# Side chains at a minibinder's interface with a receiver domain

A loop tyrosine, with the binder's hydrophobic side chains gathered around it, is the landmark of this site on a response regulator receiver domain-containing protein from Alphaproteobacteria. All structures and binding effects described here are computed, not measured.

Target sequence: MPDLLSALRGRRILVVEDEYMMADDLQYDLEKAGAKVVGPVPSVADALRLLATEDAIDGAILDVNLRGEKAYPVADVLRDRGIPFVLATGYEQWALPGAYKDVPRCEKPVDLRHLARTLFG

Starting minibinder, 93 residues: SGPAKAHIEFVVNMLISHLSKDIIKLAIREGAAEEPFNLILDFLRRQGRRRLNKLFPELSEEEKEKILDEVMAEGREKLKELFKKLREEVKAE

The predicted pose of the binder on its target:
């Protein structure tokens, strides 16, 4: 079986997560696996700003709920640009609208092997 | 051990304070609060286990699970109180 974590090497991954400890943990894990983290950013507005200025994003992981905002505008931009992404969920999966039921999900805390498979597998 | 349990208590309490009250209130208004309550408990336990594994790798799995059981018993009670408060807020709307 190929090492799923090696699929992250060299990849530029956008991280949108508003909880500092979880964002820091995810950034550390991704960088240890050889990815370049774009962000992390804690809000829809910051994520959209990065998407407007960053040319090369290979994948993204979005917390579904960002400080009371839904991450769906960010997901729509990623979808329109053909960037693969997952929704990081804890308890918020209960409230996912039907329009996003087909978007891959990753339970928090994020398992990097699952993330790599989902984004690049 | 005392330091590990204290840290996990801190992490769980901080995560409870970070929960989206709007999502919980939505579930209450729709009469469906039991599902997010249980999902939150699962989420809190998973995050606590991750922190134990990261910061206290020397602890056995039995020790880690015992700490999680103890912390989650208190976390469950705190979550019950939060849901009770939010139910009262929904009633007052």

That tyrosine, Tyr91, shares its loop with Trp94. The target also presents a helix bearing Met21, Met22 and several aspartates, and a stretch from Glu107 to Pro109. Each step makes one substitution in the reference, the best binder so far, and is compared with it.

## 1. Arg51Leu

Arg51, in binder helix 3, lies against target Met21 and forms a salt bridge with Asp25. Leucine is predicted to diminish binding greatly, so arginine stays. The variant cannot be placed reliably on the target. Leucine keeps a hydrocarbon surface but loses the charge, which suggests that the Asp25 pairing matters.

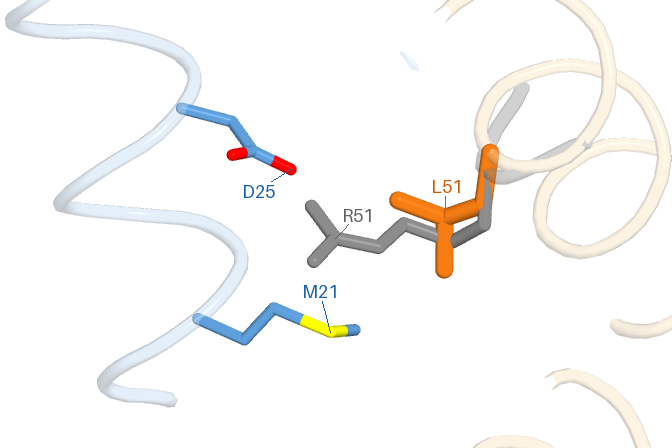
Arg51Leu laid onto the earlier design's pose, with the old side chain gray, the new one orange, and target Met21 and Asp25 blue. Here and below, any dashes link polar atoms that lie close in one sampled model; the text counts only contacts that most of the models share.

## 2. Val11Phe

In binder helix 1, Val11 touches target Met21. With phenylalanine, the design is more likely to bind, by the model, and becomes the reference. The ring keeps that contact, probably covering the flexible methionine more fully. Nearby, target Glu19 now meets binder Leu15 instead of Met14.

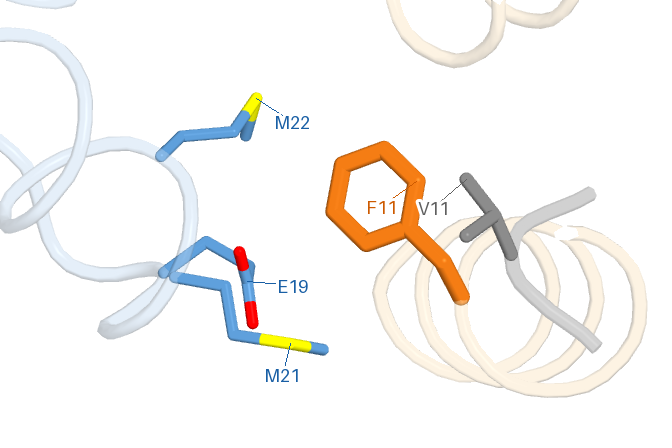
Val11Phe with target Glu19, Met21 and Met22.

## 3. Leu19Phe

Leu19, in the loop after binder helix 1, rests on target Tyr91. Phenylalanine brings a large predicted loss and is dropped. No dependable bound arrangement emerges, so the reason is uncertain; a larger, rigid ring may not fit beside the tyrosine.

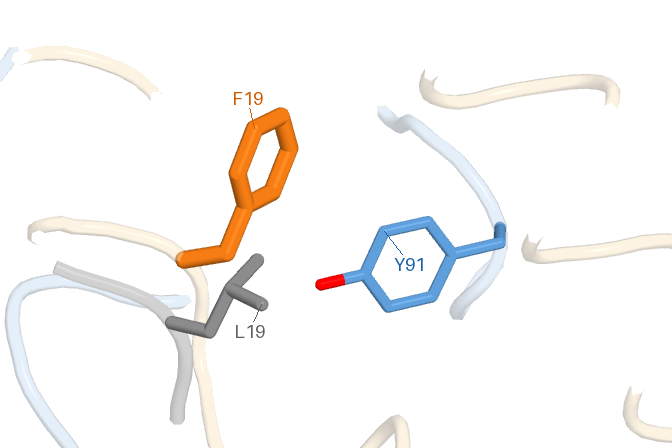
Leu19Phe with target Tyr91.

## 4. Arg50His

From binder helix 3, Arg50 touches target Asp25 and Pro109, hydrogen-bonds to the Asp25 backbone and pairs with Asp29. Histidine is predicted to boost binding and is carried forward. It hydrogen-bonds to Asp29 and stays against Pro109, while binder Arg46 gains contact with target Glu107. A compact polar ring seems well matched to a spot between a proline and a carboxylate.

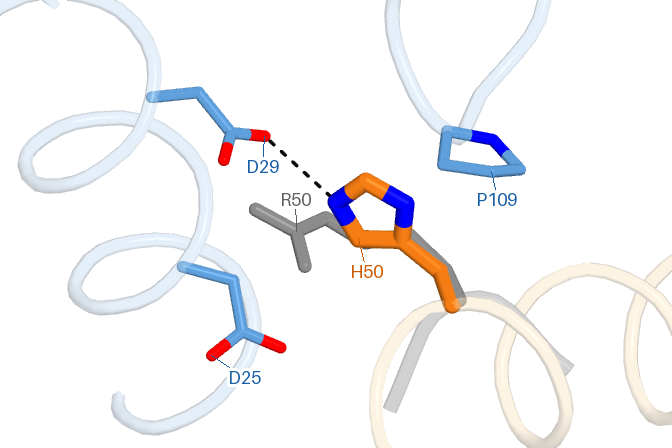
Arg50His with target Asp25, Asp29 and Pro109.

## 5. His7Phe

His7 sits in binder helix 1 without a persistent target contact. Substituting phenylalanine gives a predicted loss, and the reference stands. The new ring finds no steady partner either. Binder Lys54 switches from target Asp24 to Asp29, and binder Ile23 leaves target Trp94, but the local contacts do not explain the result.

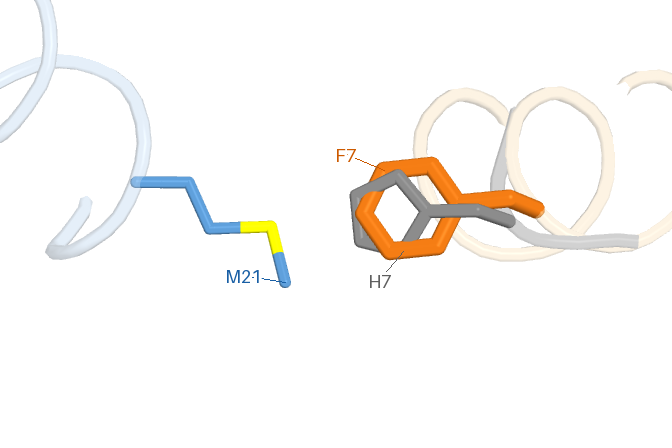
His7Phe with target Met21.

## 6. Leu39Phe

Leu39, in binder helix 3, leans on target Tyr91. By the model, the phenylalanine variant is far less likely to bind, so leucine remains. The ring reaches Gly90 as well as Tyr91, but binder Phe43 loses target Met22, and binder Arg46 its packing against target Glu107. The extra bulk may displace these helical neighbours.

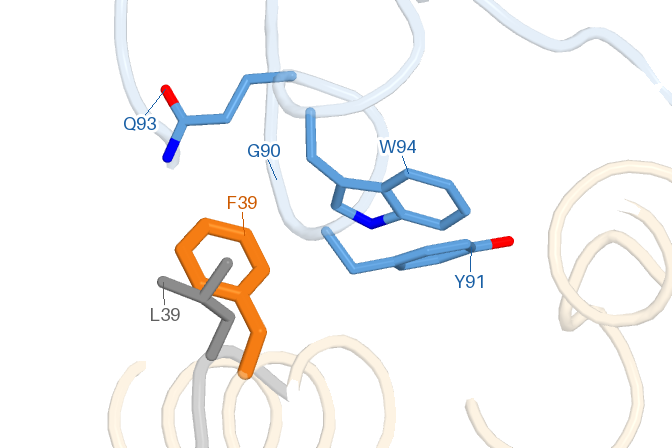
Leu39Phe with target Gly90, Tyr91, Gln93 and Trp94.

## 7. Phe10Val

Phe10, in binder helix 1, also meets target Met21. Valine is predicted to diminish binding and is set aside. It makes no lasting target contact, presumably because it is too short to reach the methionine.

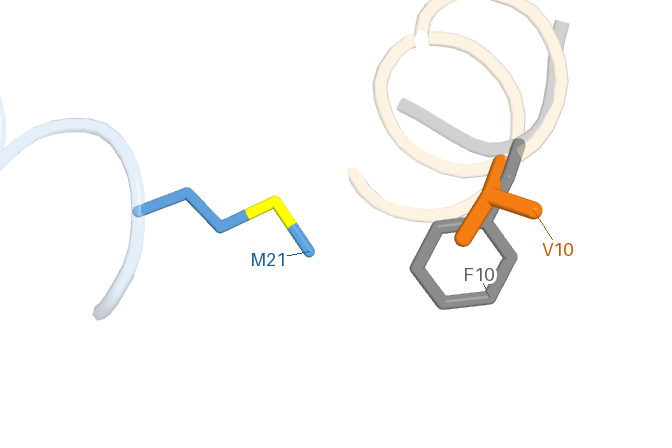
Phe10Val with target Met21.

## 8. Arg46Lys

Arg46, in binder helix 3, hydrogen-bonds to the target backbone at Gly90 and Lys108, lies along Glu107 and Pro109, and forms a salt bridge with Glu107. The predicted loss with lysine is large, so arginine is kept. Of those contacts, only the salt bridge survives. Elsewhere, binder His18 loses its hydrogen bond to target Asp18. Charge alone appears insufficient: arginine's flat guanidinium can donate hydrogen bonds across a wider span than lysine's amine.

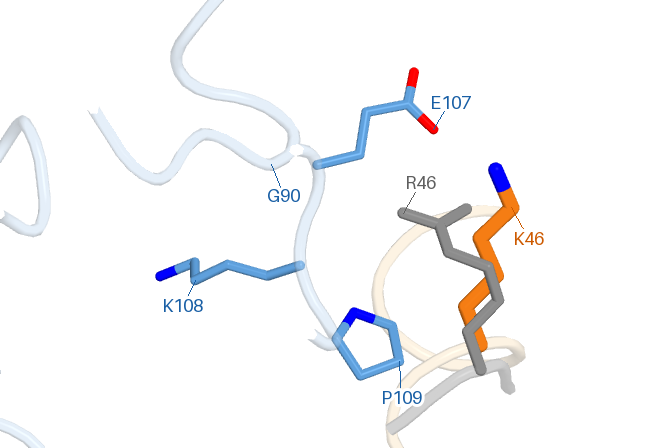
Arg46Lys with target Gly90, Glu107, Lys108 and Pro109.

## 9. Met14Tyr

Met14, in binder helix 1, sits against target Met21. Tyrosine makes the design much less likely to bind, by the model, and is not adopted. It still touches Met21, but binder Arg51 no longer does, and binder His18 and Lys54 lose their links to target Asp18 and Asp24, respectively. A stiff ring may crowd a patch where methionine can bend to fit.

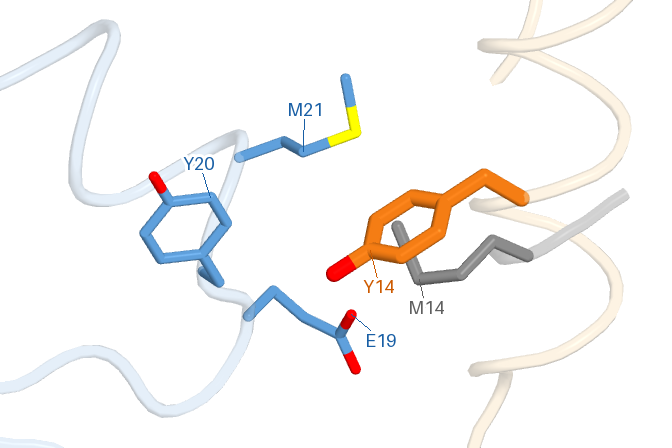
Met14Tyr with target Glu19, Tyr20 and Met21.

## 10. Lys54Arg

Lys54, in binder helix 3, forms salt bridges with target Asp24 and Asp25 and touches Tyr28. Arginine yields a predicted gain and joins the reference. It preserves those contacts and adds packing against Asp25, while binder Gln47 reaches target Lys108. The broader charged group probably spans the adjacent aspartates more comfortably.

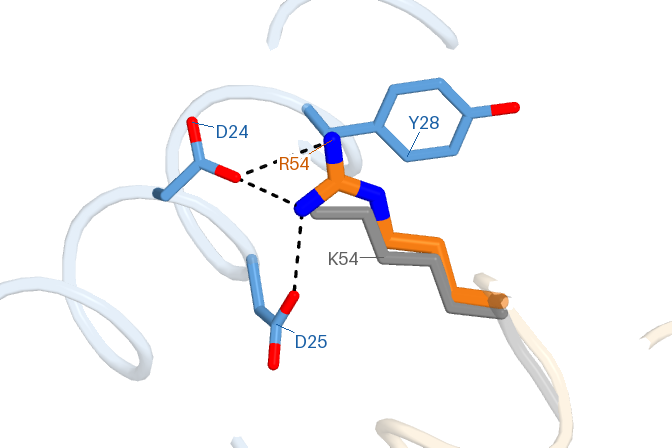
Lys54Arg with target Asp24, Asp25 and Tyr28.

## 11. His18Ala

At the end of binder helix 1, His18 now rests against target Asp18 and Glu19. Alanine is predicted to diminish binding sharply, leaving the reference as it was. The methyl group holds neither contact, and the hydrogen bond from binder Ser20 to target Asn65 also disappears. Histidine may both cover this acidic edge and help position the following loop.

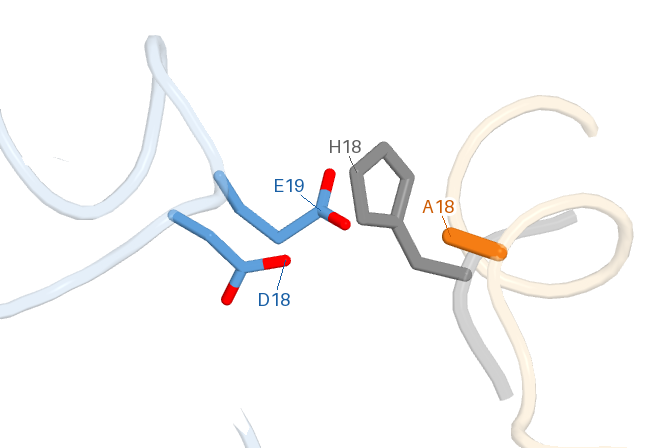
His18Ala with target Asp18 and Glu19.

## 12. His50Phe

Back in binder helix 3, His50 hydrogen-bonds to target Asp29 and touches Pro109. With phenylalanine, the design is less likely to bind, by the model, so histidine stays. The new ring contacts Asp25 and Pro109 but cannot hydrogen-bond to Asp29. Together with step 4, this suggests that the position favors a side chain both compact and polar.

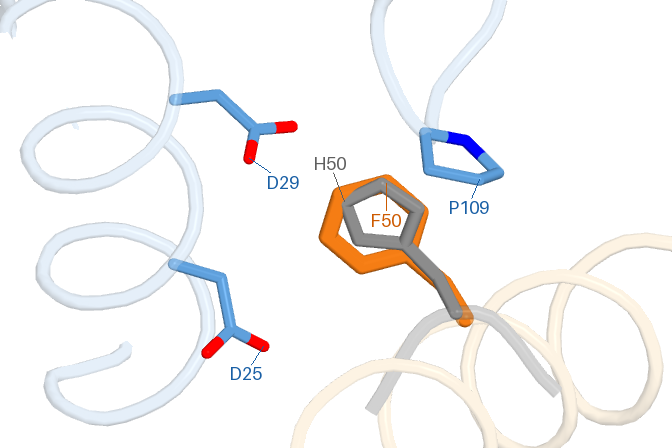
His50Phe with target Asp25, Asp29 and Pro109.

## 13. Phe43Ile

Phe43 projects from binder helix 3 among target Met22, Gly90, Tyr91 and Lys108. A large predicted loss follows the substitution to isoleucine, which is discarded. Isoleucine reaches only Gly90 and Tyr91, and other binder contacts shift around that loop. The aromatic ring probably has the reach to tie separate parts of the site together.

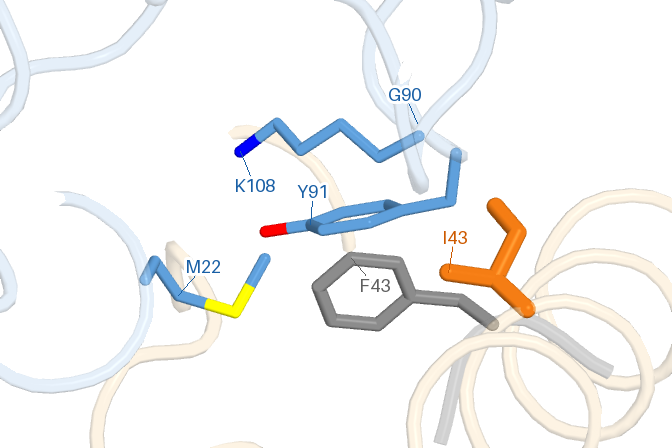
Phe43Ile with target Met22, Gly90, Tyr91 and Lys108.

## 14. Ser20Asp

Ser20, in the loop between binder helices 1 and 2, has a hydrogen bond to target Asn65 and a backbone hydrogen bond to Tyr91. Aspartate is predicted to boost binding, giving a new reference. It retains both bonds, nestles against both residues and adds a salt bridge to target Lys70. That added charge pairing is the likely benefit.

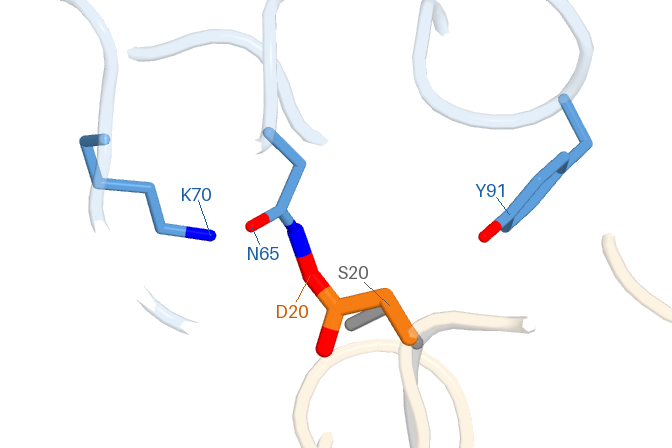
Ser20Asp with target Asn65, Lys70 and Tyr91.

## 15. Leu15Lys

Leu15, in binder helix 1, contacts target Glu19 and Met22. Lysine produces a large predicted loss and is not kept. It forms a salt bridge with Glu19 but gives up Met22, and binder Met14 slips off target Met21. The ion pair apparently cannot repay the lost hydrophobic packing.

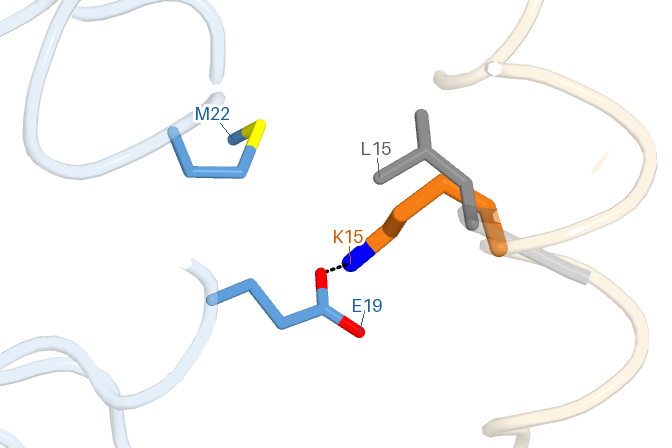
Leu15Lys with target Glu19 and Met22.

## 16. Arg46Thr

Binder Arg46 still reaches from helix 3 to target Glu107, Pro109 and the backbone of Gly90 and Lys108. Threonine is predicted to diminish binding, so arginine remains. The short side chain only grazes Lys108 and Pro109 and, like lysine, probably suffers from losing the backbone hydrogen bonds. Other shifts may soften the cost: binder Glu35 hydrogen-bonds to target Trp94, and binder Asp42 no longer sits close to the like-charged target Glu107.

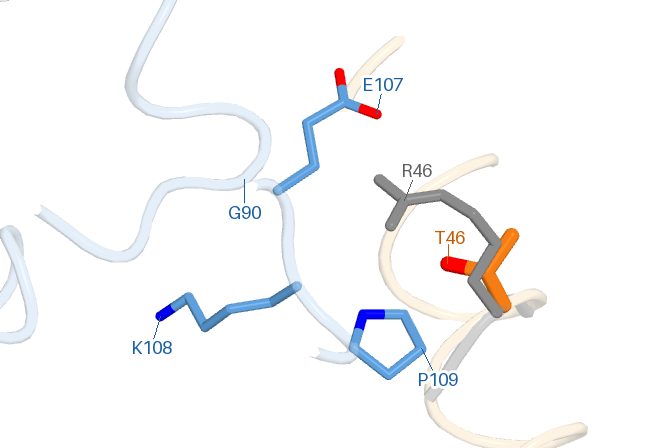
Arg46Thr with target Gly90, Glu107, Lys108 and Pro109.

## The resulting design

The best variant in the series carries Val11Phe, Ser20Asp, Arg50His and Lys54Arg. By the model, it is far more likely to bind than the start, and its interface is predicted with confidence.

Final sequence: SGPAKAHIEFFVNMLISHLDKDIIKLAIREGAAEEPFNLILDFLRRQGRHRLNRLFPELSEEEKEKILDEVMAEGREKLKELFKKLREEVKAE

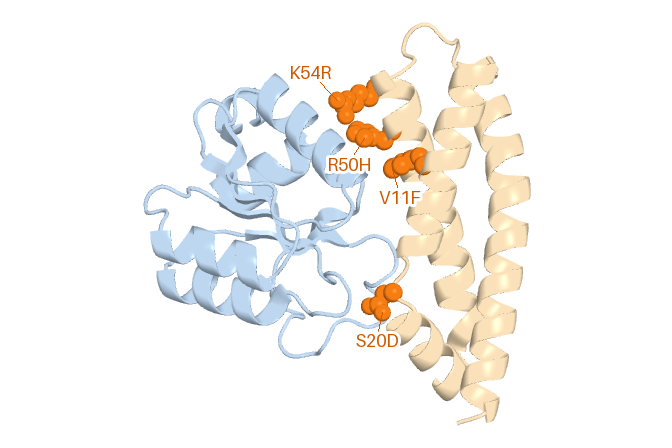
The whole final complex, with the target pale blue, the binder pale orange and the side chains that differ from the start as orange spheres.

## What this target wants

The predictions favor hydrophobic cover over target Met21 and Met22, supplied by binder Phe10, Phe11, the flexible Met14 and Leu15. Around target Tyr91, they favor leucine at binder positions 19 and 39, with the ring of Phe43 linking that loop to target Met22 and Lys108.

The preferred polar groups match their partners in shape as well as charge. Binder Arg46 engages target Glu107 and nearby backbone, while binder Arg51 and Arg54 meet the aspartates of the target helix. Binder His50 suits target Asp29, binder His18 covers target Glu19, and binder Asp20 pairs with target Asn65 and Lys70.

In the binder, the predictions argue against aromatic bulk at 14, 19 and 39, phenylalanine at 7 and 50, and smaller side chains at 10, 18 and 43. They also disfavor giving up arginine at 46 or 51, and trading the hydrophobic contact at 15 for a salt bridge.